# Designing an antibody Fv against RusA

The target was the endodeoxyribonuclease RusA.

Target sequence: MKYSFTIPGRMRGLNEYIDSCRRNAKGGGRMKRKEQDWVVFCIRNKFRGVHIKHPVIIHYHWYEPNRRRDLDNIAGFGHKVIQDALVECGVLANDGWKEVCGFTDTFSVSQKEPYITVELEEVIR

Starting Fv, numbered sequentially along each chain: VH: EVQLVESGGGLVQPGGSLRLSCAASGFTYSYDLPNWVRQAPGKGLEWVSYIFSDDDTIYYADSVKGRFTISRDNAKNSLYLQMNSLRAEDTAVYYCARRSRGYDDGDSRWHWGQGTLVTVSS VL: DIQLTQSPSSLSASVGDRVTITCQASQDINFNLNWYQQKPGKAPKLLIYDADILETGVPSRFSGSGSGTDFTFTISSLQPEDIATYYCQQDHDLRPITFGGGTKVEIK

Computed backbone of the complex, before any changes:
């Protein structure tokens, strides 16, 4: 079974997060919390009472406004933010190997409307 | 610069209808969170409704459910509130408030219009 | 819904006085609290966002502090133009955003 939701806008990158942590003791934590709160909002608008019991593969589709950021910069912070939000909402019980058994990333350009689609594919054995 | 301009307020009798509009400029498309917020005379701020741009997910305050309908027109950069079966307690200044996801600075800040007055009275 | 309890509901102070307003949230909202100034007949104007960050163009006599459930807004030296009603607003939970009851500030 597949579950999906969309996160409008561009996620802050790994380099931005690292820089924020270095500039201010509170900066990195605040940046992550802000991004995570937005993802929680997106999840809660799409899913009501969804609690996935089987392991999932998470498919991330990143629609960036241009190609200026390296792919690991785009996805490196976002994976942690998005998975923590899924756990916070109760969609996943945890983000360990029992709950998340893999993920994929694809990257495309959407110049005027950047966004991310997140697809959770249950692995039923 | 982001600007929000509400219009469509006026005097209406109980049971009547009114349609509010909010014209937006200075936003890039679209993945903001537009809200209607109202303020009765001499009272505090009360959230009314939002529309989430993706999938048009809509949420209303219990006090307006079934009577008010929020909608948007992305081509016109406009937000609407259709208000039916109006009651005296709906008398308020209605504000359009939008939280955009910060693109350059990464901060999502709230932007407010000037408000439009709705008076529901016999 | 997250309830915000604002205190006091009104106050009077002299020009130059230090003014303090509090906002208490019904649950932990981290730093996700904003402060607005509203003058009669005008829309709310954002002064402080994320608990303690001053919005561009706002005088430095305004400040905010706090995290979790307890937040404080301060005017270090009250000016005549600061007569207004002040509101706190949370955006930790966007379904929906909520507001404090307001604090009316007057000059003696």
């Amino acid at each position: 079974m597949k579950y999906s939701f969309t996160i409008p806008g561009r996620m802050r990158g790994l380099n931005e997060y690292i820089d924020s942590c270095r500039r201010n003791a509170k900066g990195g934590g605040r940046m992550k919390r802000k991004e995570q709160d937005w993802v929680v909002f997106c999840i809660r608008n799409k899913f009501r009472g969804v609690h996935i019991k089987h392991p999932v593969i998470i498919h991330y589709h990143w629609y960036e406004p241009n190609r200026r950021r390296d792919l690991d910069n785009i996805a490196g912070f976002g994976h942690k933010v998005i998975q923590d939000a899924l756990v916070e909402c109760g969609v996943l019980a945890n983000d360990g190997w029992k709950e998340v058994c893999g993920f994929t990333d694809t990257f495309s350009v959407s110049q005027k409307e950047p966004y991310i689609t997140v697809e959770l594919e249950e692995v039923i054995r | 610069e982001v600007q929000l301009v509400e219009s469509g307020g006026g005097l209406v009798q109980p049971g009547g209808s009114l349609r509010l509009s909010c014209a937006a400029s200075g936003f890039t498309y679209s993945y903001d969170l537009p809200n209607w917020v109202r303020q009765a005379p001499g009272k505090g701020l009360e959230w009314v409704s939002y529309i989430f741009s993706d999938d048009d997910t809509i949420y209303y305050a219990d006090s307006v459910k079934g009577r008010f309908t929020i909608s948007r027109d992305n081509a016109k950069n406009s937000l609407y509130l259709q208000m039916n079966s109006l009651r005296a307690e709906d008398t308020a200044v209605y504000y359009c408030a939008r939280r955009s996801r910060g693109y350059d600075d990464g901060d999502s800040r709230w932007h407010w219009g000037q408000g439009t007055l709705v008076t529901v009275s016999s | 819904d997250i309830q915000l309890t604002q205190s006091p509901s009104s106050l009077s102070a002299s020009v130059g006085d230090r003014v303090t307003i509090t906002c208490q949230a019904s649950q932990d909202i981290n730093f996700n609290l904003n402060w607005y100034q509203q003058k009669p007949g005008k829309a709310p104007k954002l002064l402080i966002y994320d608990a303690d960050i001053l919005e561009t163009g706002v005088p430095s006599r305004f400040s905010g502090s706090g995290s979790g459930t307890d937040f404080t807004f301060t005017i270090s030296s009250l000016q005549p133009e600061d007569i207004a009603t002040y509101y706190c607003q949370q955006d930790h939970d966007l379904r929906p955003i909520t507001f404090g009851g307001g604090t009316k500030v007057e000059i003696k």

All structures and binding outcomes described here were computed, and none was measured.

## CDR-H1 and the light-chain loops near target K34

Design 1 made the substitution D32→S in heavy-chain CDR-H1, where the aspartate had no lasting contact with the target. The modelled interaction got stronger, and this design became the incumbent, the best so far and the base for further substitutions. The serine made no lasting contact either, but heavy-chain R101 gained a hydrogen bond to the backbone of target P8. The benefit may have been indirect, arising from how the neighbouring loops settled.

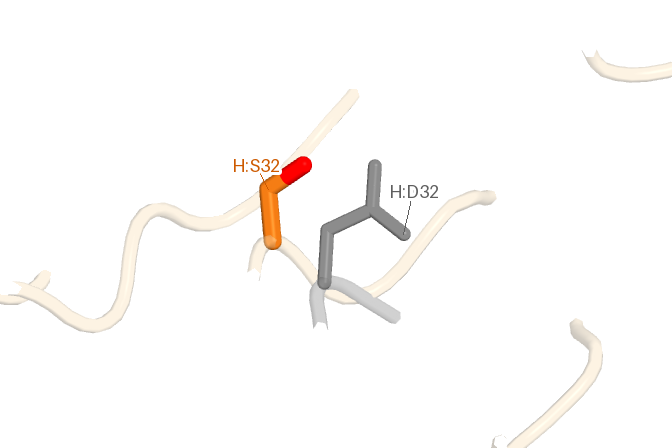
Heavy-chain D32→S, with the old side chain gray and the new one orange; target residues, blue in close-ups, are too distant to appear here. Here and below, any dashes link polar atoms that lie close in one sampled model; the description keeps to bonds found in a majority of the models.

Design 2 tried light-chain D91→W in CDR-L3, replacing an aspartate that formed a salt bridge with target K34. The modelled interaction became far weaker. The tryptophan only grazed target W38 and F41, while heavy-chain Y31 and F52 lost their packing on W38 and heavy-chain Y50 came away from F41. Heavy-chain D107 picked up a salt bridge to target K34, so disruption by the bulky ring may have mattered alongside the lost charge.

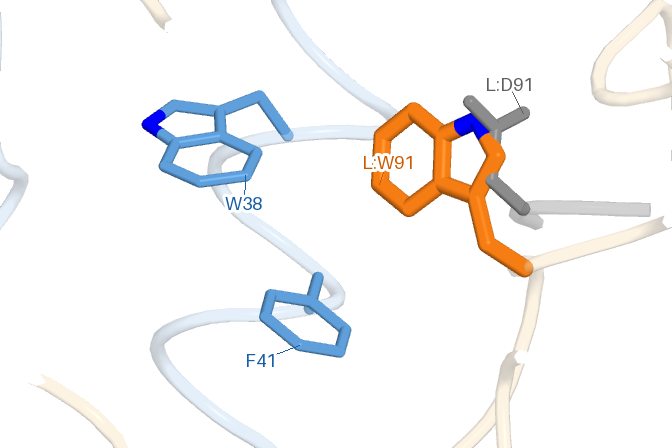
Light-chain D91→W beside target W38 and F41, with the old binder laid onto the new pose.

In design 3, light-chain F31→A removed a CDR-L1 ring that lay against target R30, R33 and K34. This weakened the modelled interaction. Alanine kept none of those contacts, and new heavy-chain contacts with target R12, E113 and P114 did not compensate. Arginine and lysine have long hydrocarbon stems, which a ring probably covered better than a methyl group could.

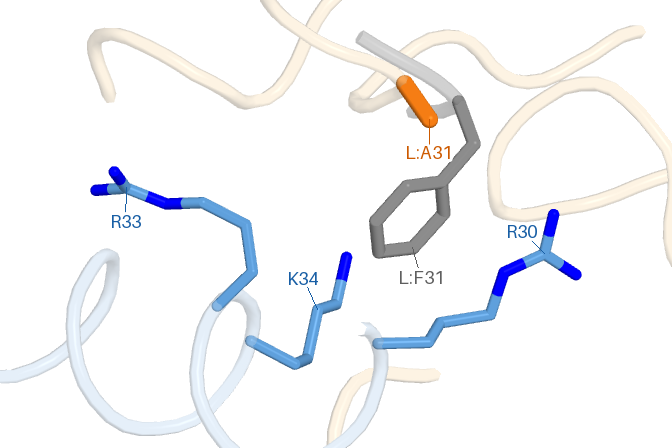
Light-chain F31→A with target R30, R33 and K34.

## CDR-H2 and CDR-H3

Design 4 carried heavy-chain F52→S in CDR-H2, where the phenylalanine nestled among target P8, W38, F41, C42 and N45. The result was a much weaker modelled interaction. Serine held no steady contact with the target, and was presumably too small and polar for this largely hydrophobic patch.

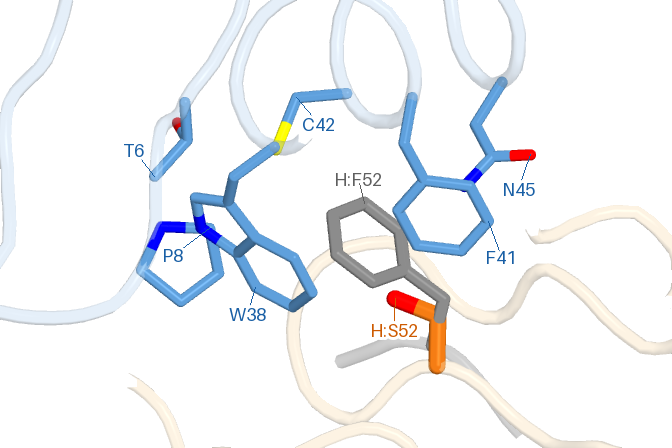
Heavy-chain F52→S with target T6, P8, W38, F41, C42 and N45.

Design 5 introduced heavy-chain G102→R in CDR-H3, at a glycine that just brushed target R10. The modelled interaction weakened. The arginine found no stable partner, and heavy-chain Y31 lost contact with target W38 while gaining one with P114. The loop may have needed glycine's flexibility, or a positive charge may have been unwelcome near target R10.

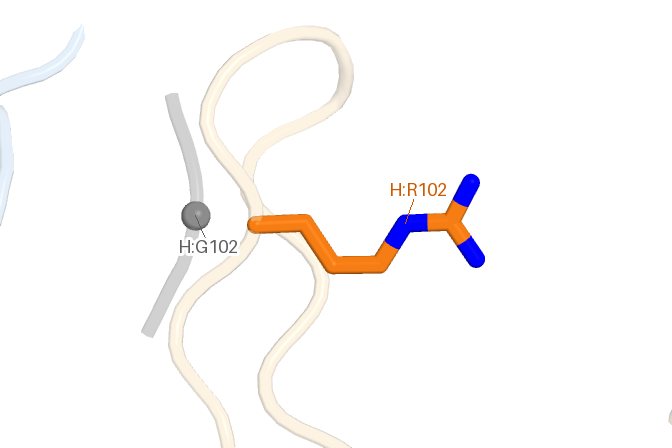
Heavy-chain G102→R, with no target residue near enough to draw.

## CDR-L1 and CDR-L2

Design 6 tested light-chain I53→W in CDR-L2, where the isoleucine made only glancing contact with target R30. The modelled interaction came out weaker than the incumbent's. Yet the tryptophan packed against target N24, and salt bridges appeared from light-chain D52 to target K26 and from heavy-chain D107 to target R12. These contacts did not explain the loss.

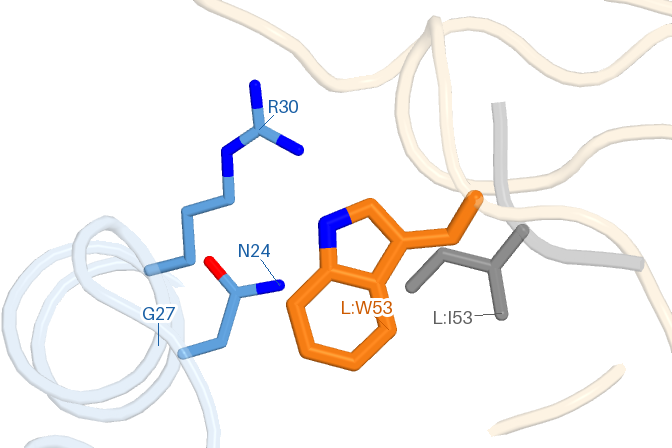
Light-chain I53→W with target N24, G27 and R30.

Design 7 combined light-chain N32→Y/I53→T. The asparagine, in CDR-L1, had hydrogen-bonded to target K34 and D37, while the isoleucine skimmed R30. The modelled interaction strengthened, and both substitutions passed into the incumbent. The tyrosine kept a hydrogen bond to target D37 and packed against both K34 and D37, whereas the threonine still only skimmed R30. Heavy-chain Y29 also gained contact with target P114. A ring that added packing while still offering a hydroxyl was a plausible source of the gain, but neither substitution was tested alone.

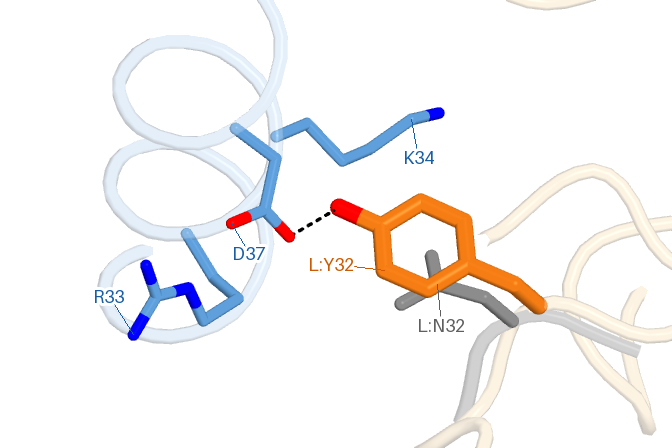
Light-chain N32→Y with target R33, K34 and D37.

## Both chains along the target's helical face

Design 8 joined heavy-chain F52→E with light-chain N30→W/F31→E/R95→E. Heavy-chain F52 had occupied the patch around target W38 and F41. Light-chain N30 had grazed target R33, light-chain F31 had covered R30, R33 and K34, and light-chain R95 had touched target F41 and hydrogen-bonded to the backbone of R44. The modelled interaction was far weaker. The Fv could not be placed reliably on the target, so no new contacts could be read. Putting a charge into the hydrophobic patch was one likely cost, though the effects could not be separated.

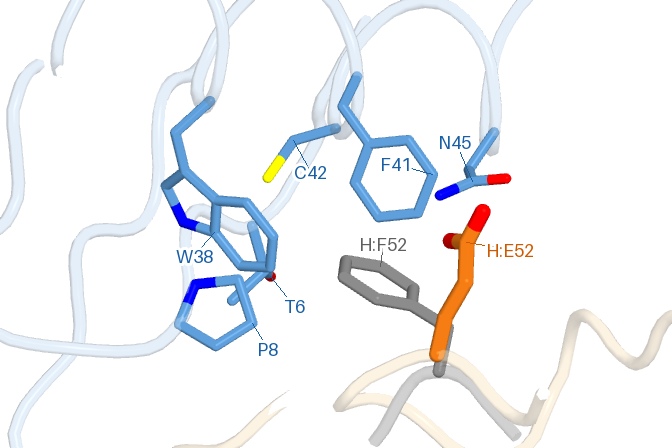
Heavy-chain F52→E, with the variant laid onto the earlier design's pose, beside target T6, P8, W38, F41, C42 and N45.

Design 9 paired heavy-chain Y31→F with light-chain F31→D. The tyrosine had rested on target P8 and W38, and the light-chain ring on R30, R33 and K34. Together they weakened the modelled interaction sharply. The new aspartate formed salt bridges with target R30 and K34, but the new heavy-chain phenylalanine hardly reached E113, and heavy-chain R101 lost its hydrogen bond to the backbone of target R10. Exposed salt bridges may have been a poor exchange for ring packing, consistent with design 3, although this pair did not isolate the cause.

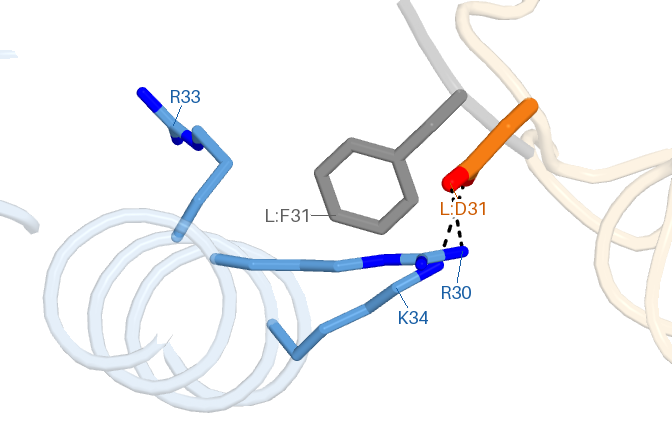
Light-chain F31→D with target R30, R33 and K34.

## The rim of the interface

Design 10 made heavy-chain D55→A/I58→T, at CDR-H2 positions without persistent target contacts. The modelled interaction was essentially unchanged, and the incumbent stayed. Neither new residue engaged the target, which probably explained the tolerance, although heavy-chain Y29 lost its contact with target P114.

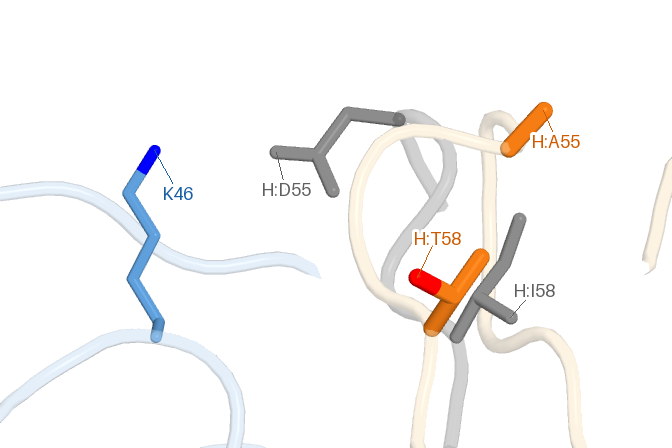
Heavy-chain D55→A/I58→T with target K46.

In design 11, light-chain N30→D altered a CDR-L1 residue that lightly touched target R33. The modelled interaction held about level, and the substitution was not kept. The aspartate touched the same arginine just as lightly and formed no salt bridge, suggesting that mere proximity to an opposite charge was worth little.

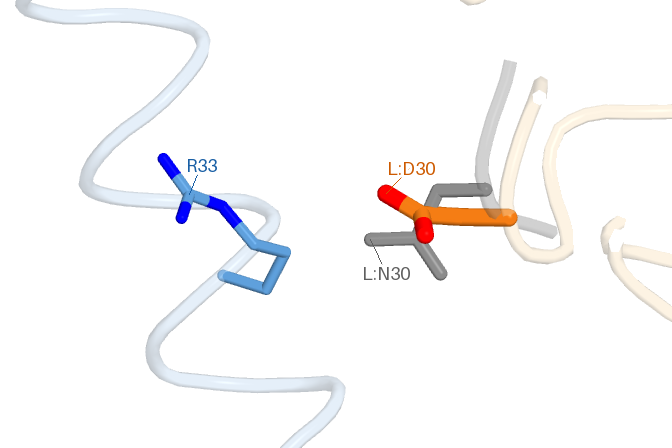
Light-chain N30→D with target R33.

Design 12 brought heavy-chain Y29→R to CDR-H1, where the tyrosine lay against target P65 and P114. A weaker modelled interaction followed. The arginine made no lasting contact, and heavy-chain Y31 lost its packing on target P8 and W38. Aromatic rings sit well against prolines, and this one may also have steadied its loop.

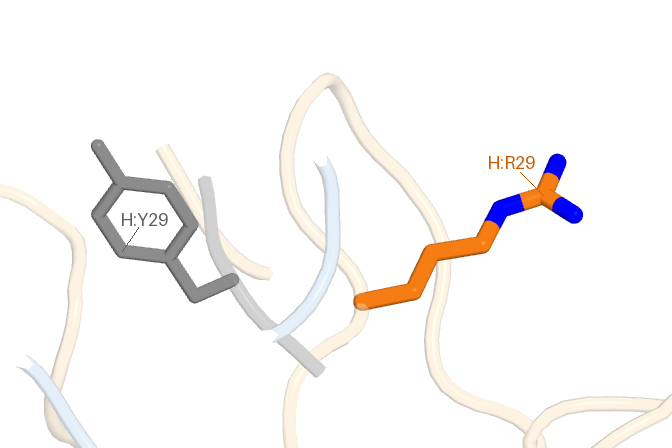
Heavy-chain Y29→R, with the old binder laid onto the new pose and no target residue near enough to draw.

## The loops around target W38

Design 13 tried light-chain L94→I in CDR-L3, at a leucine touching both target W38 and F41. The modelled interaction got weaker. Isoleucine kept only the F41 contact, while light-chain R95 lost its hydrogen bond to the backbone of target R44 and heavy-chain T57 left target N45. Leucine and isoleucine are isomers, so the position of the branch probably made the difference.

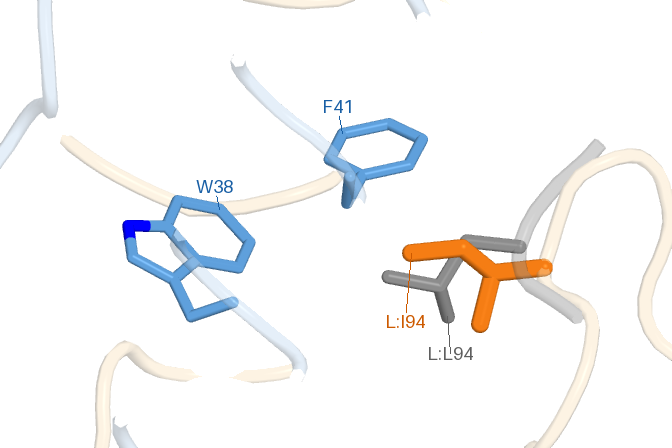
Light-chain L94→I with target W38 and F41.

Design 14 carried heavy-chain F52→W/D107→W. The phenylalanine had contacted target P8, W38, F41, C42 and N45, and the CDR-H3 aspartate had brushed R12 and K34. The modelled interaction weakened greatly. Heavy-chain W52 retained the same partners, and heavy-chain W107 packed against target R12, K34 and E35, but heavy-chain T57 and Y103 lost their packing on target N45 and R12, respectively. The larger rings may have displaced their neighbours, or removing an acid near basic residues may have hurt; the contacts did not settle which.

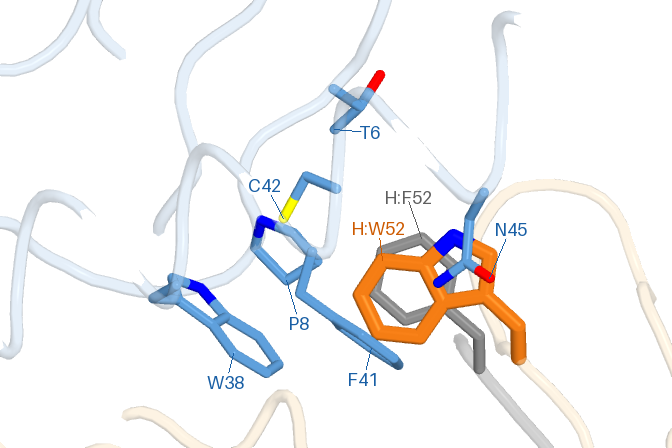
Heavy-chain F52→W with target T6, P8, W38, F41, C42 and N45.

Design 15 made heavy-chain Y31→F/D54→V/R99→F/R101→P. The tyrosine had rested on target P8 and W38, the aspartate had no steady partner, and heavy-chain R99 had grazed W38. Heavy-chain R101 had packed against target W38, formed a salt bridge with E35 and hydrogen-bonded to the backbone of R10. The modelled interaction grew stronger, making this the incumbent.

The valine packed against target T6, P8, E113 and Y115, and heavy-chain F99 and P101 both lay against W38. Heavy-chain F31 only brushed target E113, and heavy-chain F52 lost contact with W38. Hydrogen bonds appeared from heavy-chain Y29 to target N66 and from heavy-chain S53 to target E113. Broader nonpolar contact and less positive charge near a basic surface may have outweighed the lost bonds, but no single substitution could be credited.

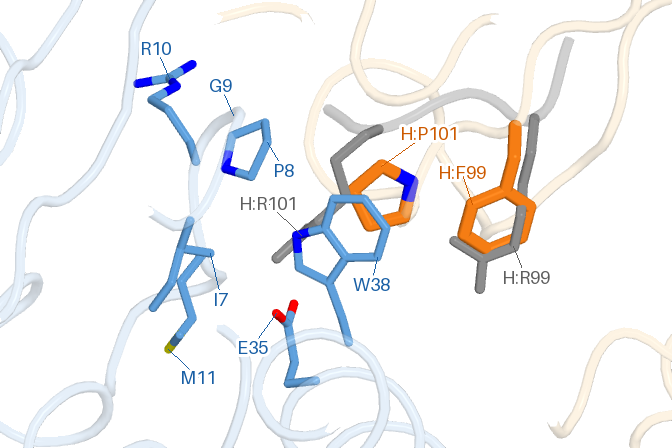
Heavy-chain R99→F/R101→P with target I7, P8, G9, R10, M11, E35 and W38.

## The interface as a whole

Design 15 was the best overall, with a modelled interaction far stronger than the starting Fv's and a confidently predicted interface. It carried heavy-chain Y31→F/D32→S/D54→V/R99→F/R101→P and light-chain N32→Y/I53→T.

Final Fv: VH: EVQLVESGGGLVQPGGSLRLSCAASGFTYSFSLPNWVRQAPGKGLEWVSYIFSVDDTIYYADSVKGRFTISRDNAKNSLYLQMNSLRAEDTAVYYCARFSPGYDDGDSRWHWGQGTLVTVSS VL: DIQLTQSPSSLSASVGDRVTITCQASQDINFYLNWYQQKPGKAPKLLIYDADTLETGVPSRFSGSGSGTDFTFTISSLQPEDIATYYCQQDHDLRPITFGGGTKVEIK

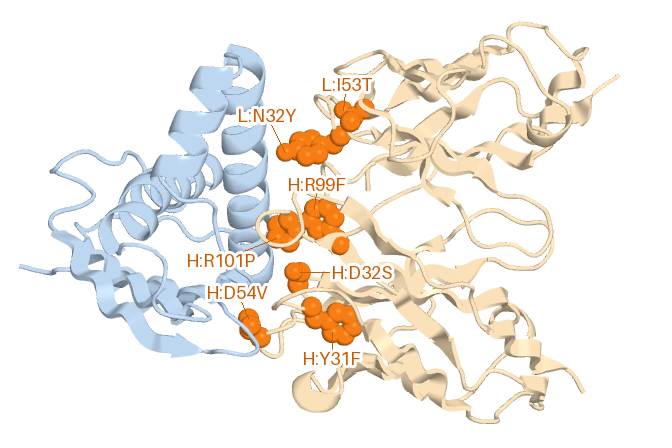
The final complex, with the target pale blue, the binder pale orange and side chains that differ from the start as orange spheres.

The predictions favored close-fitting nonpolar side chains over target P8, W38 and F41: phenylalanine at heavy-chain 52, leucine at light-chain 94 and, as a group, heavy-chain V54, F99 and P101. They also preferred tyrosine at heavy-chain 29, against target P65 and P114. Along target R30, R33, K34 and D37, they favored the rings of light-chain F31 and Y32, with light-chain D50 and D52 and heavy-chain D107 supplying salt bridges around them.

The predictions argued against trading the rings at heavy-chain 29 and 52 or light-chain 31 for small or charged residues, even where a salt bridge could form. They likewise disfavored tryptophan at light-chain 53 or 91, paired tryptophans at heavy-chain 52 and 107, and arginine in place of heavy-chain G102.